Engineer: The target is a PucR C-terminal helix-turn-helix domain-containing protein: MENTDGSHSGLAEYRAVRDFSPWLSMSPDAAAAVVDQLLGPLQRYDAERGSELLRSLQTYLEQDRSVARAAHALAIHPHTLRYRLDRVADLTGKDLTHTRDVAEFWWAIQALRLPP

The starting design is a 94-residue minibinder: NDKDEKIEETIEKIIFVLEMAKEYFREAILFLEIAKDAYEYVKNTEDMDPEEREEILKEIEEDMKQVIKNAKEHYKFFKKKLERYFKELEELLQ

The predicted pose of the binder on its target:
Amino acid sequence: MENTDGSHSGLAEYRAVRDFSPWLSMSPDAAAAVVDQLLGPLQRYDAERGSELLRSLQTYLEQDRSVARAAHALAIHPHTLRYRLDRVADLTGKDLTHTRDVAEFWWAIQALRLPP
Amino acid sequence: NDKDEKIEETIEKIIFVLEMAKEYFREAILFLEIAKDAYEYVKNTEDMDPEEREEILKEIEEDMKQVIKNAKEHYKFFKKKLERYFKELEELLQ
């Protein structure tokens, strides 16, 4: 047990990999349902308001969560992007500073982009 | 022309799905390798409480079974999408 305590143990590594790969624990149908639950609020808000929350979130994640690079890619001011990301967090109940929430958003956006 | 744009779009769909499938199965392989190593480590740890050891082994085993089941379903899912796109591309190229 001595060399299995702490961050280097095989059991700890196993549990970390499990926690960062949520899509491995879901079927494609279950994953589609999670995508609808997670991203549906953003899609509806964008449709109702003519806003770009989902595109803004996608660009932010594609730019490695750089507000400056994502705002530039979207041709908007960084303050506008920060406002949109706050709305994303409010509408989804997620926290974009948490790695697990970011990973969930990333996989959900990739699944949503799958062509029919 | 419009046909050339459609061909390019179909190729982009194929590439996107292949890249997603590649990443999915790479993660599944990594998980199974690490799970196997963790299972063998715990199985061979004699100074661990026996009830704790058995509980951890069962946890790892159930997780591996679930990942394998989901990997099979994802393989079918990706295959079905790719078969459709390949057919679309074949029709555009004739």

Where do they meet?

Analyst: Two binder helices cover target residues from Leu11 through Tyr14, Arg18 and Leu24 to Pro28, plus the stretch from Trp107 to Pro116. All structures and binding effects here are computed predictions, not measurements. Each step mutates the parent, the best binder so far.

Engineer: Binder Tyr24, in helix 1, rests against target Leu24. Is Tyr24Glu an upgrade?

Analyst: No, a predicted downgrade, with no reliable placement of the binder. A charge probably suits that leucine poorly.

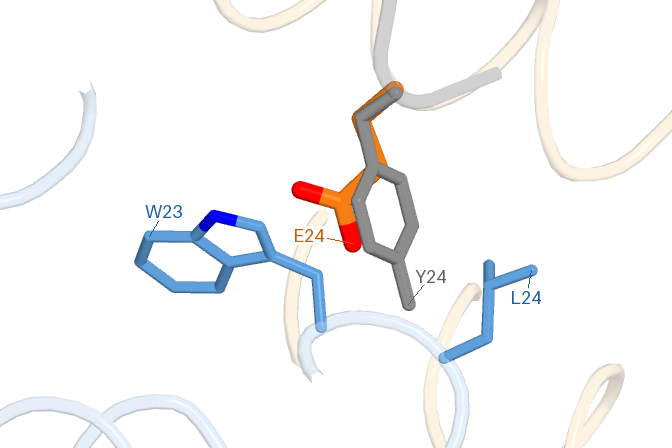
Tyr24Glu, with the old side chain gray, the new one orange, and target Trp23 and Leu24 blue. Throughout, dashed lines are the polar contacts of just the one model drawn; the text counts only contacts that most of the models share.

Engineer: Binder Phe31 touches target Tyr14, Val17, Arg18 and Leu24; binder His74, in helix 2, touches target Ser27 and Pro28. Would swapping in Phe31Ile and His74Phe be an upgrade?

Analyst: More of a wash, as modelled. Ile31 keeps the same partners and Phe74 adds target Trp23, but some contacts elsewhere disappear. Gains and losses may cancel.

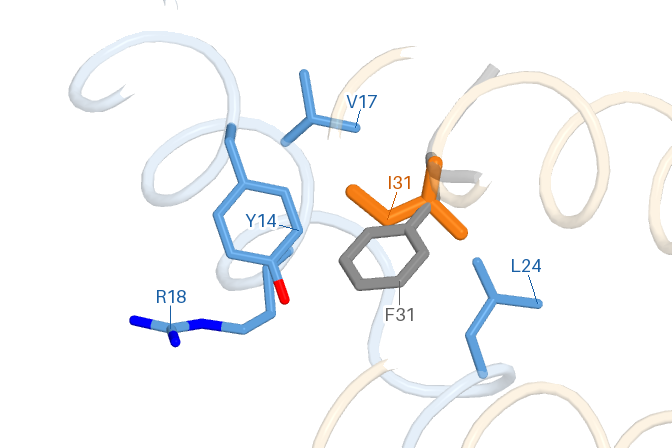
Phe31Ile beside target Tyr14, Val17, Arg18 and Leu24.

Engineer: Binder Glu73, in helix 2, leans on target Pro28. Evaluate Glu73Tyr: better, worse or equivalent?

Analyst: A far worse binder, by prediction. No trustworthy complex emerges; perhaps the ring is too bulky here.

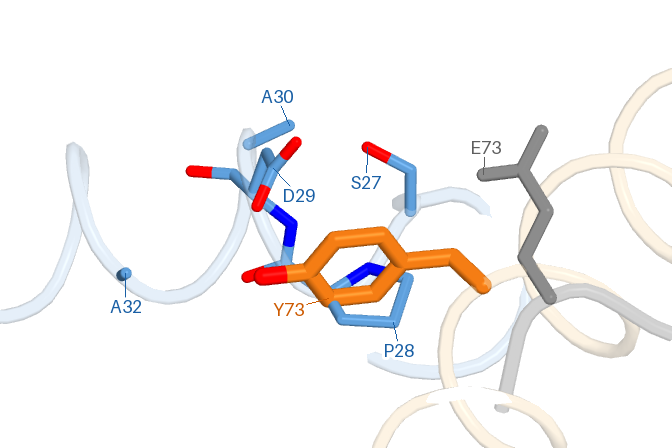
Glu73Tyr overlaid on the parent's pose, near target Ser27, Pro28 and Asp29.

Engineer: Binder Glu27, in helix 1, touches target Leu24. How does Glu27Phe alter the interaction?

Analyst: The predicted interaction is diminished, and the binder's placement becomes uncertain. A large aromatic may not fit.

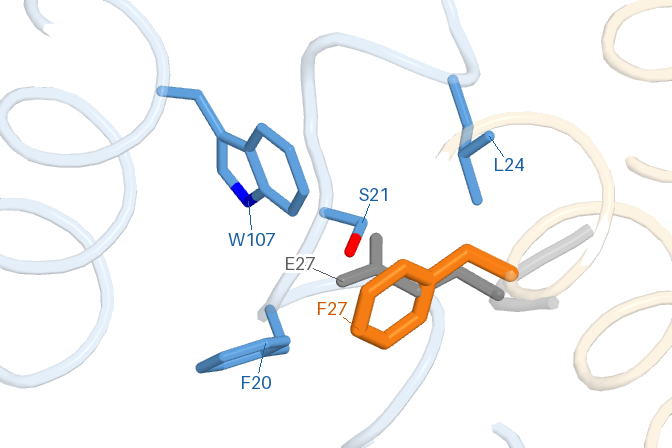
Glu27Phe near target Phe20, Ser21, Leu24 and Trp107.

Engineer: Might Tyr24Ile, replacing the ring against target Leu24, bind more poorly?

Analyst: Yes, poorer binding is expected, with no dependable pose. Since glutamate also loses, the tyrosine's shape or hydroxyl probably matters.

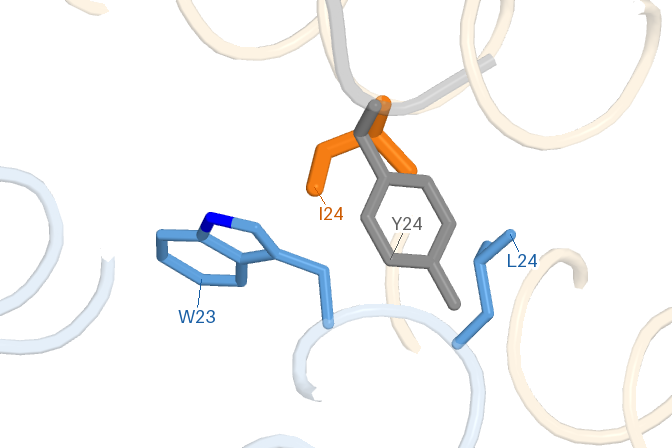
Tyr24Ile beside target Trp23 and Leu24.

Engineer: Binder Phe77, in helix 2, spans target Pro28 and Leu114. Which binds more tightly, Phe77Tyr or the parent?

Analyst: The parent, in the predictions. The variant's pose is uncertain, but a hydroxyl may be unwelcome between those nonpolar residues.

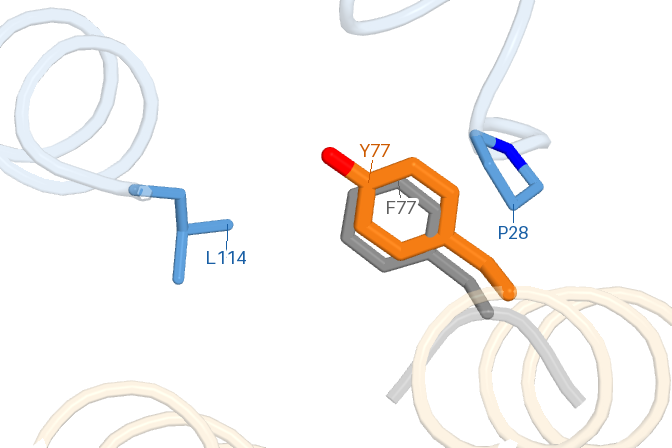
Phe77Tyr beside target Pro28 and Leu114.

Engineer: Binder Asn70, in helix 2, hydrogen-bonds to the target backbone at Leu24, Ser25 and Ser27, and touches Met26. Is Asn70Ala an upgrade?

Analyst: Yes, a large predicted upgrade, and the new parent. Ala70 sits against target Ser25 and Met26. Binder Tyr24 now hydrogen-bonds to target Leu24's backbone, and binder Glu27 to target Trp23. The smaller side chain probably lets its neighbours settle closer.

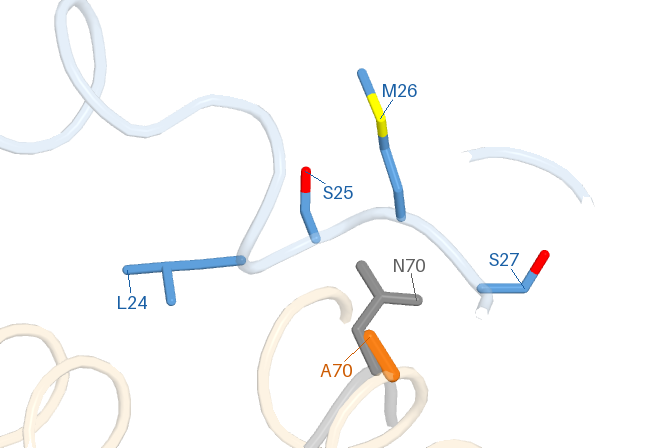
Asn70Ala beside target Leu24, Ser25, Met26 and Ser27.

Engineer: Binder Tyr41, in helix 1, touches target Ser7, while binder His74 meets target Ser27 and Pro28. Suppose someone swaps in Tyr41Glu and His74Trp. An upgrade?

Analyst: Yes, a computed upgrade, and both carry forward. Glu41 hydrogen-bonds to target Gly10's backbone. Trp74 keeps histidine's partners, reaches target Ala31 and bonds to target Met26's backbone. Either mutation could supply the gain.

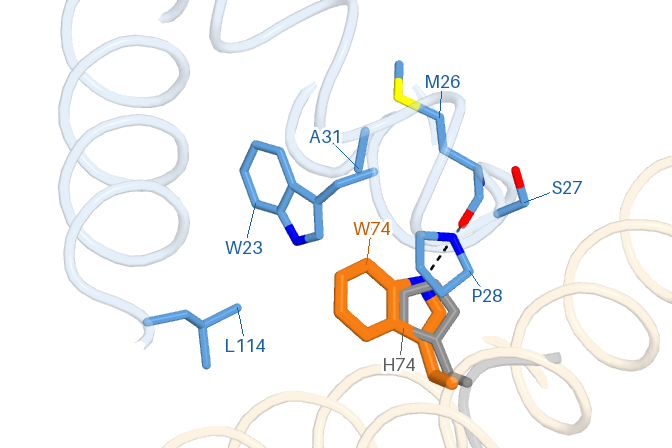
His74Trp among target Met26, Ser27, Pro28 and Ala31.

Engineer: Binder Val42 touches target Leu11; binder Asp63 hydrogen-bonds to target Tyr14 and forms a salt bridge with Arg18. Is Val42Phe with Asp63Ile better, worse or equivalent?

Analyst: Worse, as modelled. Phe42 adds target Gly10 and Tyr14, and Ile63 meets target Val17 and Arg18. Losing aspartate's polar bonds may outweigh that packing, though neither mutation is isolated.

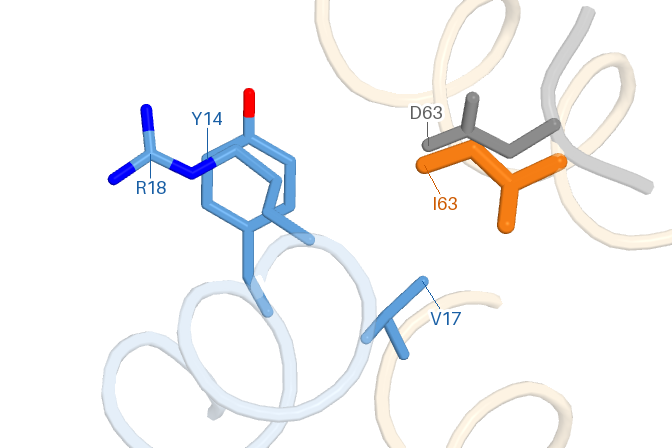
Asp63Ile beside target Tyr14, Val17 and Arg18.

Engineer: Binder Glu27 now bonds to target Trp23 while touching Leu24. What does Glu27Asp do to the interaction?

Analyst: It leaves the predicted interaction essentially unaltered. Asp27 keeps only target Leu24, suggesting the hydrogen bond is dispensable.

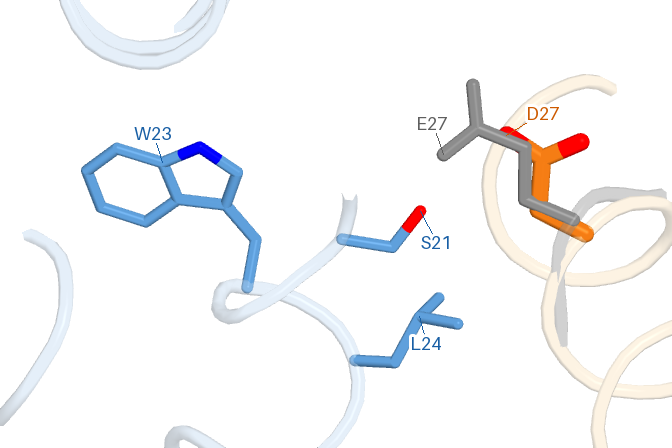
Glu27Asp near target Ser21, Trp23 and Leu24.

Engineer: Might Glu73Asp, shortening the side chain on target Pro28, bind more poorly?

Analyst: No, similar binding is expected. Asp73 still reaches that proline, so a small acid seems acceptable where tyrosine is not.

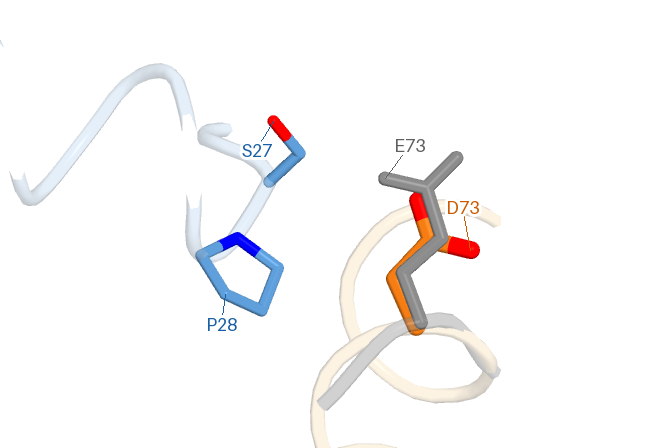
Glu73Asp beside target Ser27 and Pro28.

Engineer: In helix 1, binder Lys13 touches target Pro115, and binder Phe31 covers the patch around target Arg18. Which binds more tightly, Lys13Leu with Phe31Trp or the parent?

Analyst: The parent, by a wide predicted margin. Leu13 keeps the proline, but Trp31 loses target Arg18, and binder Tyr85 loses its hydrogen bonds to the target's tail. Tryptophan may shift the binder, though either mutation could be responsible.

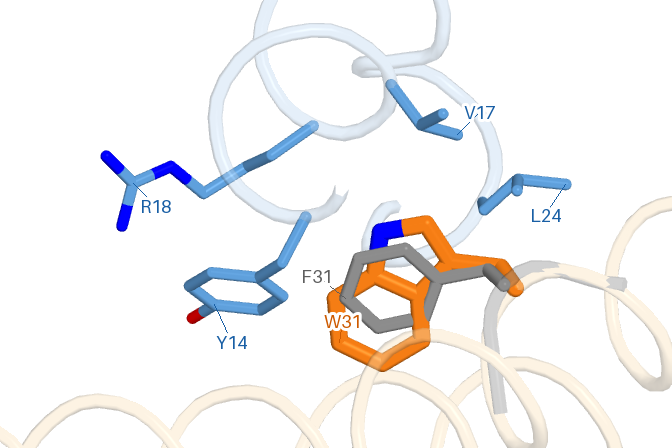
Phe31Trp beside target Tyr14, Val17, Arg18 and Leu24.

Engineer: Binder Glu27 meets target Trp23 and Leu24, and binder Val42 meets target Leu11. Is Glu27Val with Val42Ile an upgrade?

Analyst: No, a predicted sidegrade. Val27 keeps target Leu24 without the hydrogen bond, and Ile42 adds target His8. Position 27 apparently needs no charge.

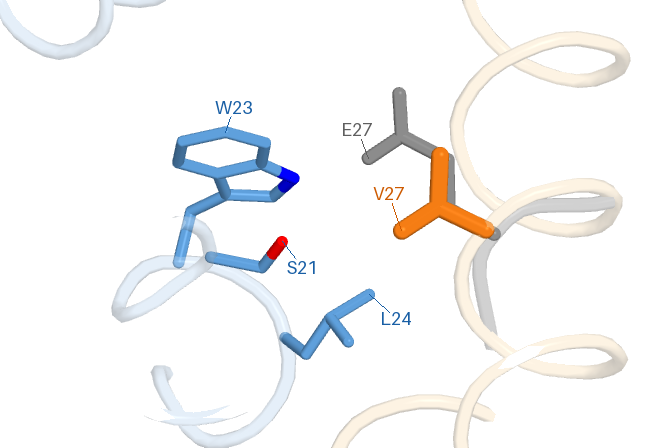
Glu27Val near target Ser21, Trp23 and Leu24.

Engineer: Suppose Phe77Leu replaces the ring between target Pro28 and Leu114. Would that be an upgrade?

Analyst: No, a computed wash. Leu77 keeps only the proline, while binder Lys81 picks up target Leu114, possibly compensating.

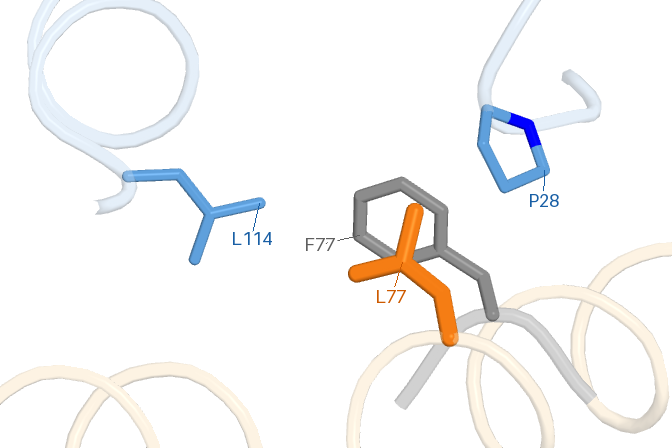
Phe77Leu beside target Pro28 and Leu114.

Engineer: Binder Glu59, in helix 2, forms salt bridges with target Arg15 and Arg18. Evaluate Glu59Asn: better, worse or equivalent?

Analyst: Equivalent, by prediction. Asn59 gives up the bridges and merely grazes target Tyr14. They may be worth little, as is common where water competes for charges.

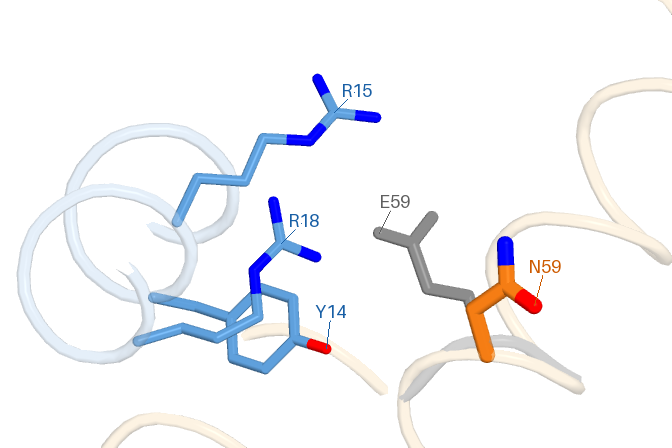
Glu59Asn near target Tyr14, Arg15 and Arg18.

Engineer: Binder Glu41 bonds to target Gly10's backbone. How does Glu41His alter the interaction?

Analyst: The modelled interaction is about unchanged. His41 instead lies against target Ser7 and bonds to its backbone, plausibly an even trade.

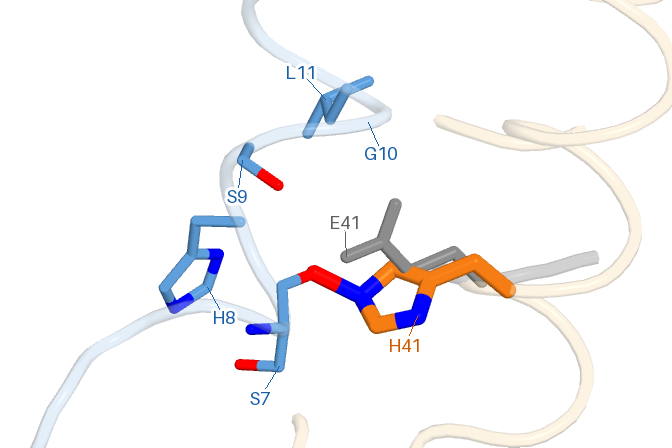
Glu41His near target Ser7, His8 and Gly10.

Engineer: Binder Phe31 covers the target's Arg18 patch, and binder Phe77 spans target Pro28 and Leu114. Might Phe31Trp with Phe77Ala bind more poorly?

Analyst: Yes, poorer binding is expected. Trp31 again loses target Arg18, and Ala77 loses target Leu114. Excess bulk at one site or too little at the other could explain it.

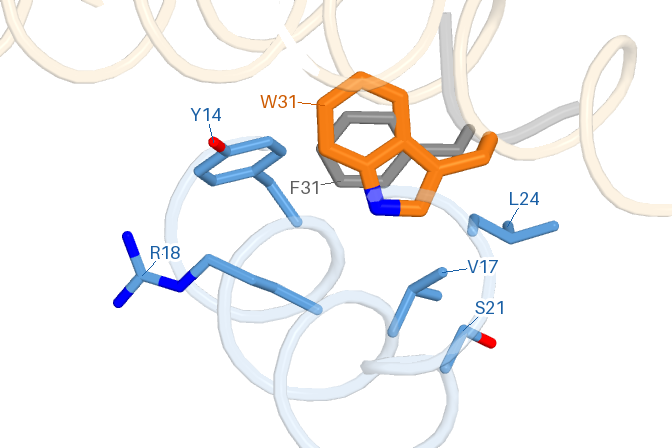
Phe31Trp among target Tyr14, Val17, Arg18, Ser21 and Leu24.

Engineer: Binder Met20, in helix 1, touches target Gln110, Ala111 and Leu114. Which binds more tightly, Met20Phe or the parent?

Analyst: Met20Phe is predicted to, and becomes the parent. Phe20 keeps those partners and adds target Trp107. The rigid ring probably fills this largely nonpolar patch better.

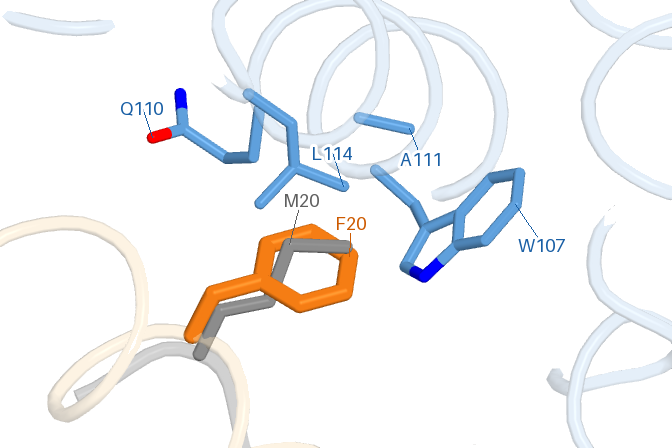
Met20Phe against target Trp107, Gln110, Ala111 and Leu114.

Engineer: Binder Trp74 bonds to target Met26's backbone and covers Ser27, Pro28 and Ala31. Is Trp74Val an upgrade?

Analyst: No, a predicted downgrade. Val74 retains only target Pro28, suggesting that tryptophan's reach and hydrogen bond are useful.

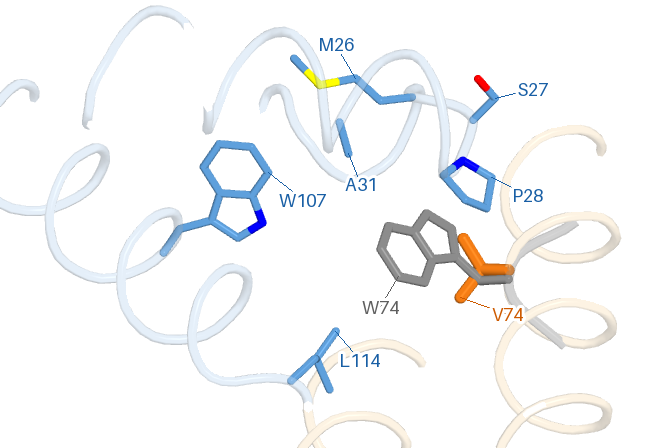
Trp74Val near target Met26, Ser27, Pro28 and Ala31.

Engineer: Which design is best overall?

Analyst: The one carrying Met20Phe, Tyr41Glu, Asn70Ala and His74Trp, predicted to bind far better than the start, with a confidently modelled interface: NDKDEKIEETIEKIIFVLEFAKEYFREAILFLEIAKDAYEEVKNTEDMDPEEREEILKEIEEDMKQVIKAAKEWYKFFKKKLERYFKELEELLQ

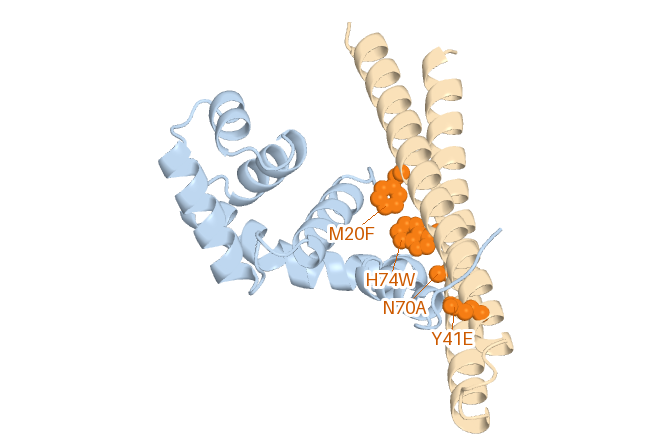
The final complex, with the target pale blue, the binder pale orange and the mutated side chains as orange spheres.

Engineer: What does this target want from a binder?

Analyst: The predictions favor well-fitted aromatics and a small residue at binder position 70. Binder Phe20 covers the target's Trp107 patch, Tyr24 holds target Leu24, and Trp74 lies along the target's Met26 loop, with Ala70 nearby. Binder positions 31 and 77 suit phenylalanine or a sizeable aliphatic residue. Binder Asp63 is probably worth keeping against target Tyr14 and Arg18, whereas positions 41 and 59 tolerate other polar residues.

On the binder, the predictions disfavor replacing Tyr24, phenylalanine at 27, tyrosine at 73 or 77, and valine at 74. Tryptophan at 31 also looks risky, though it appears only alongside other mutations.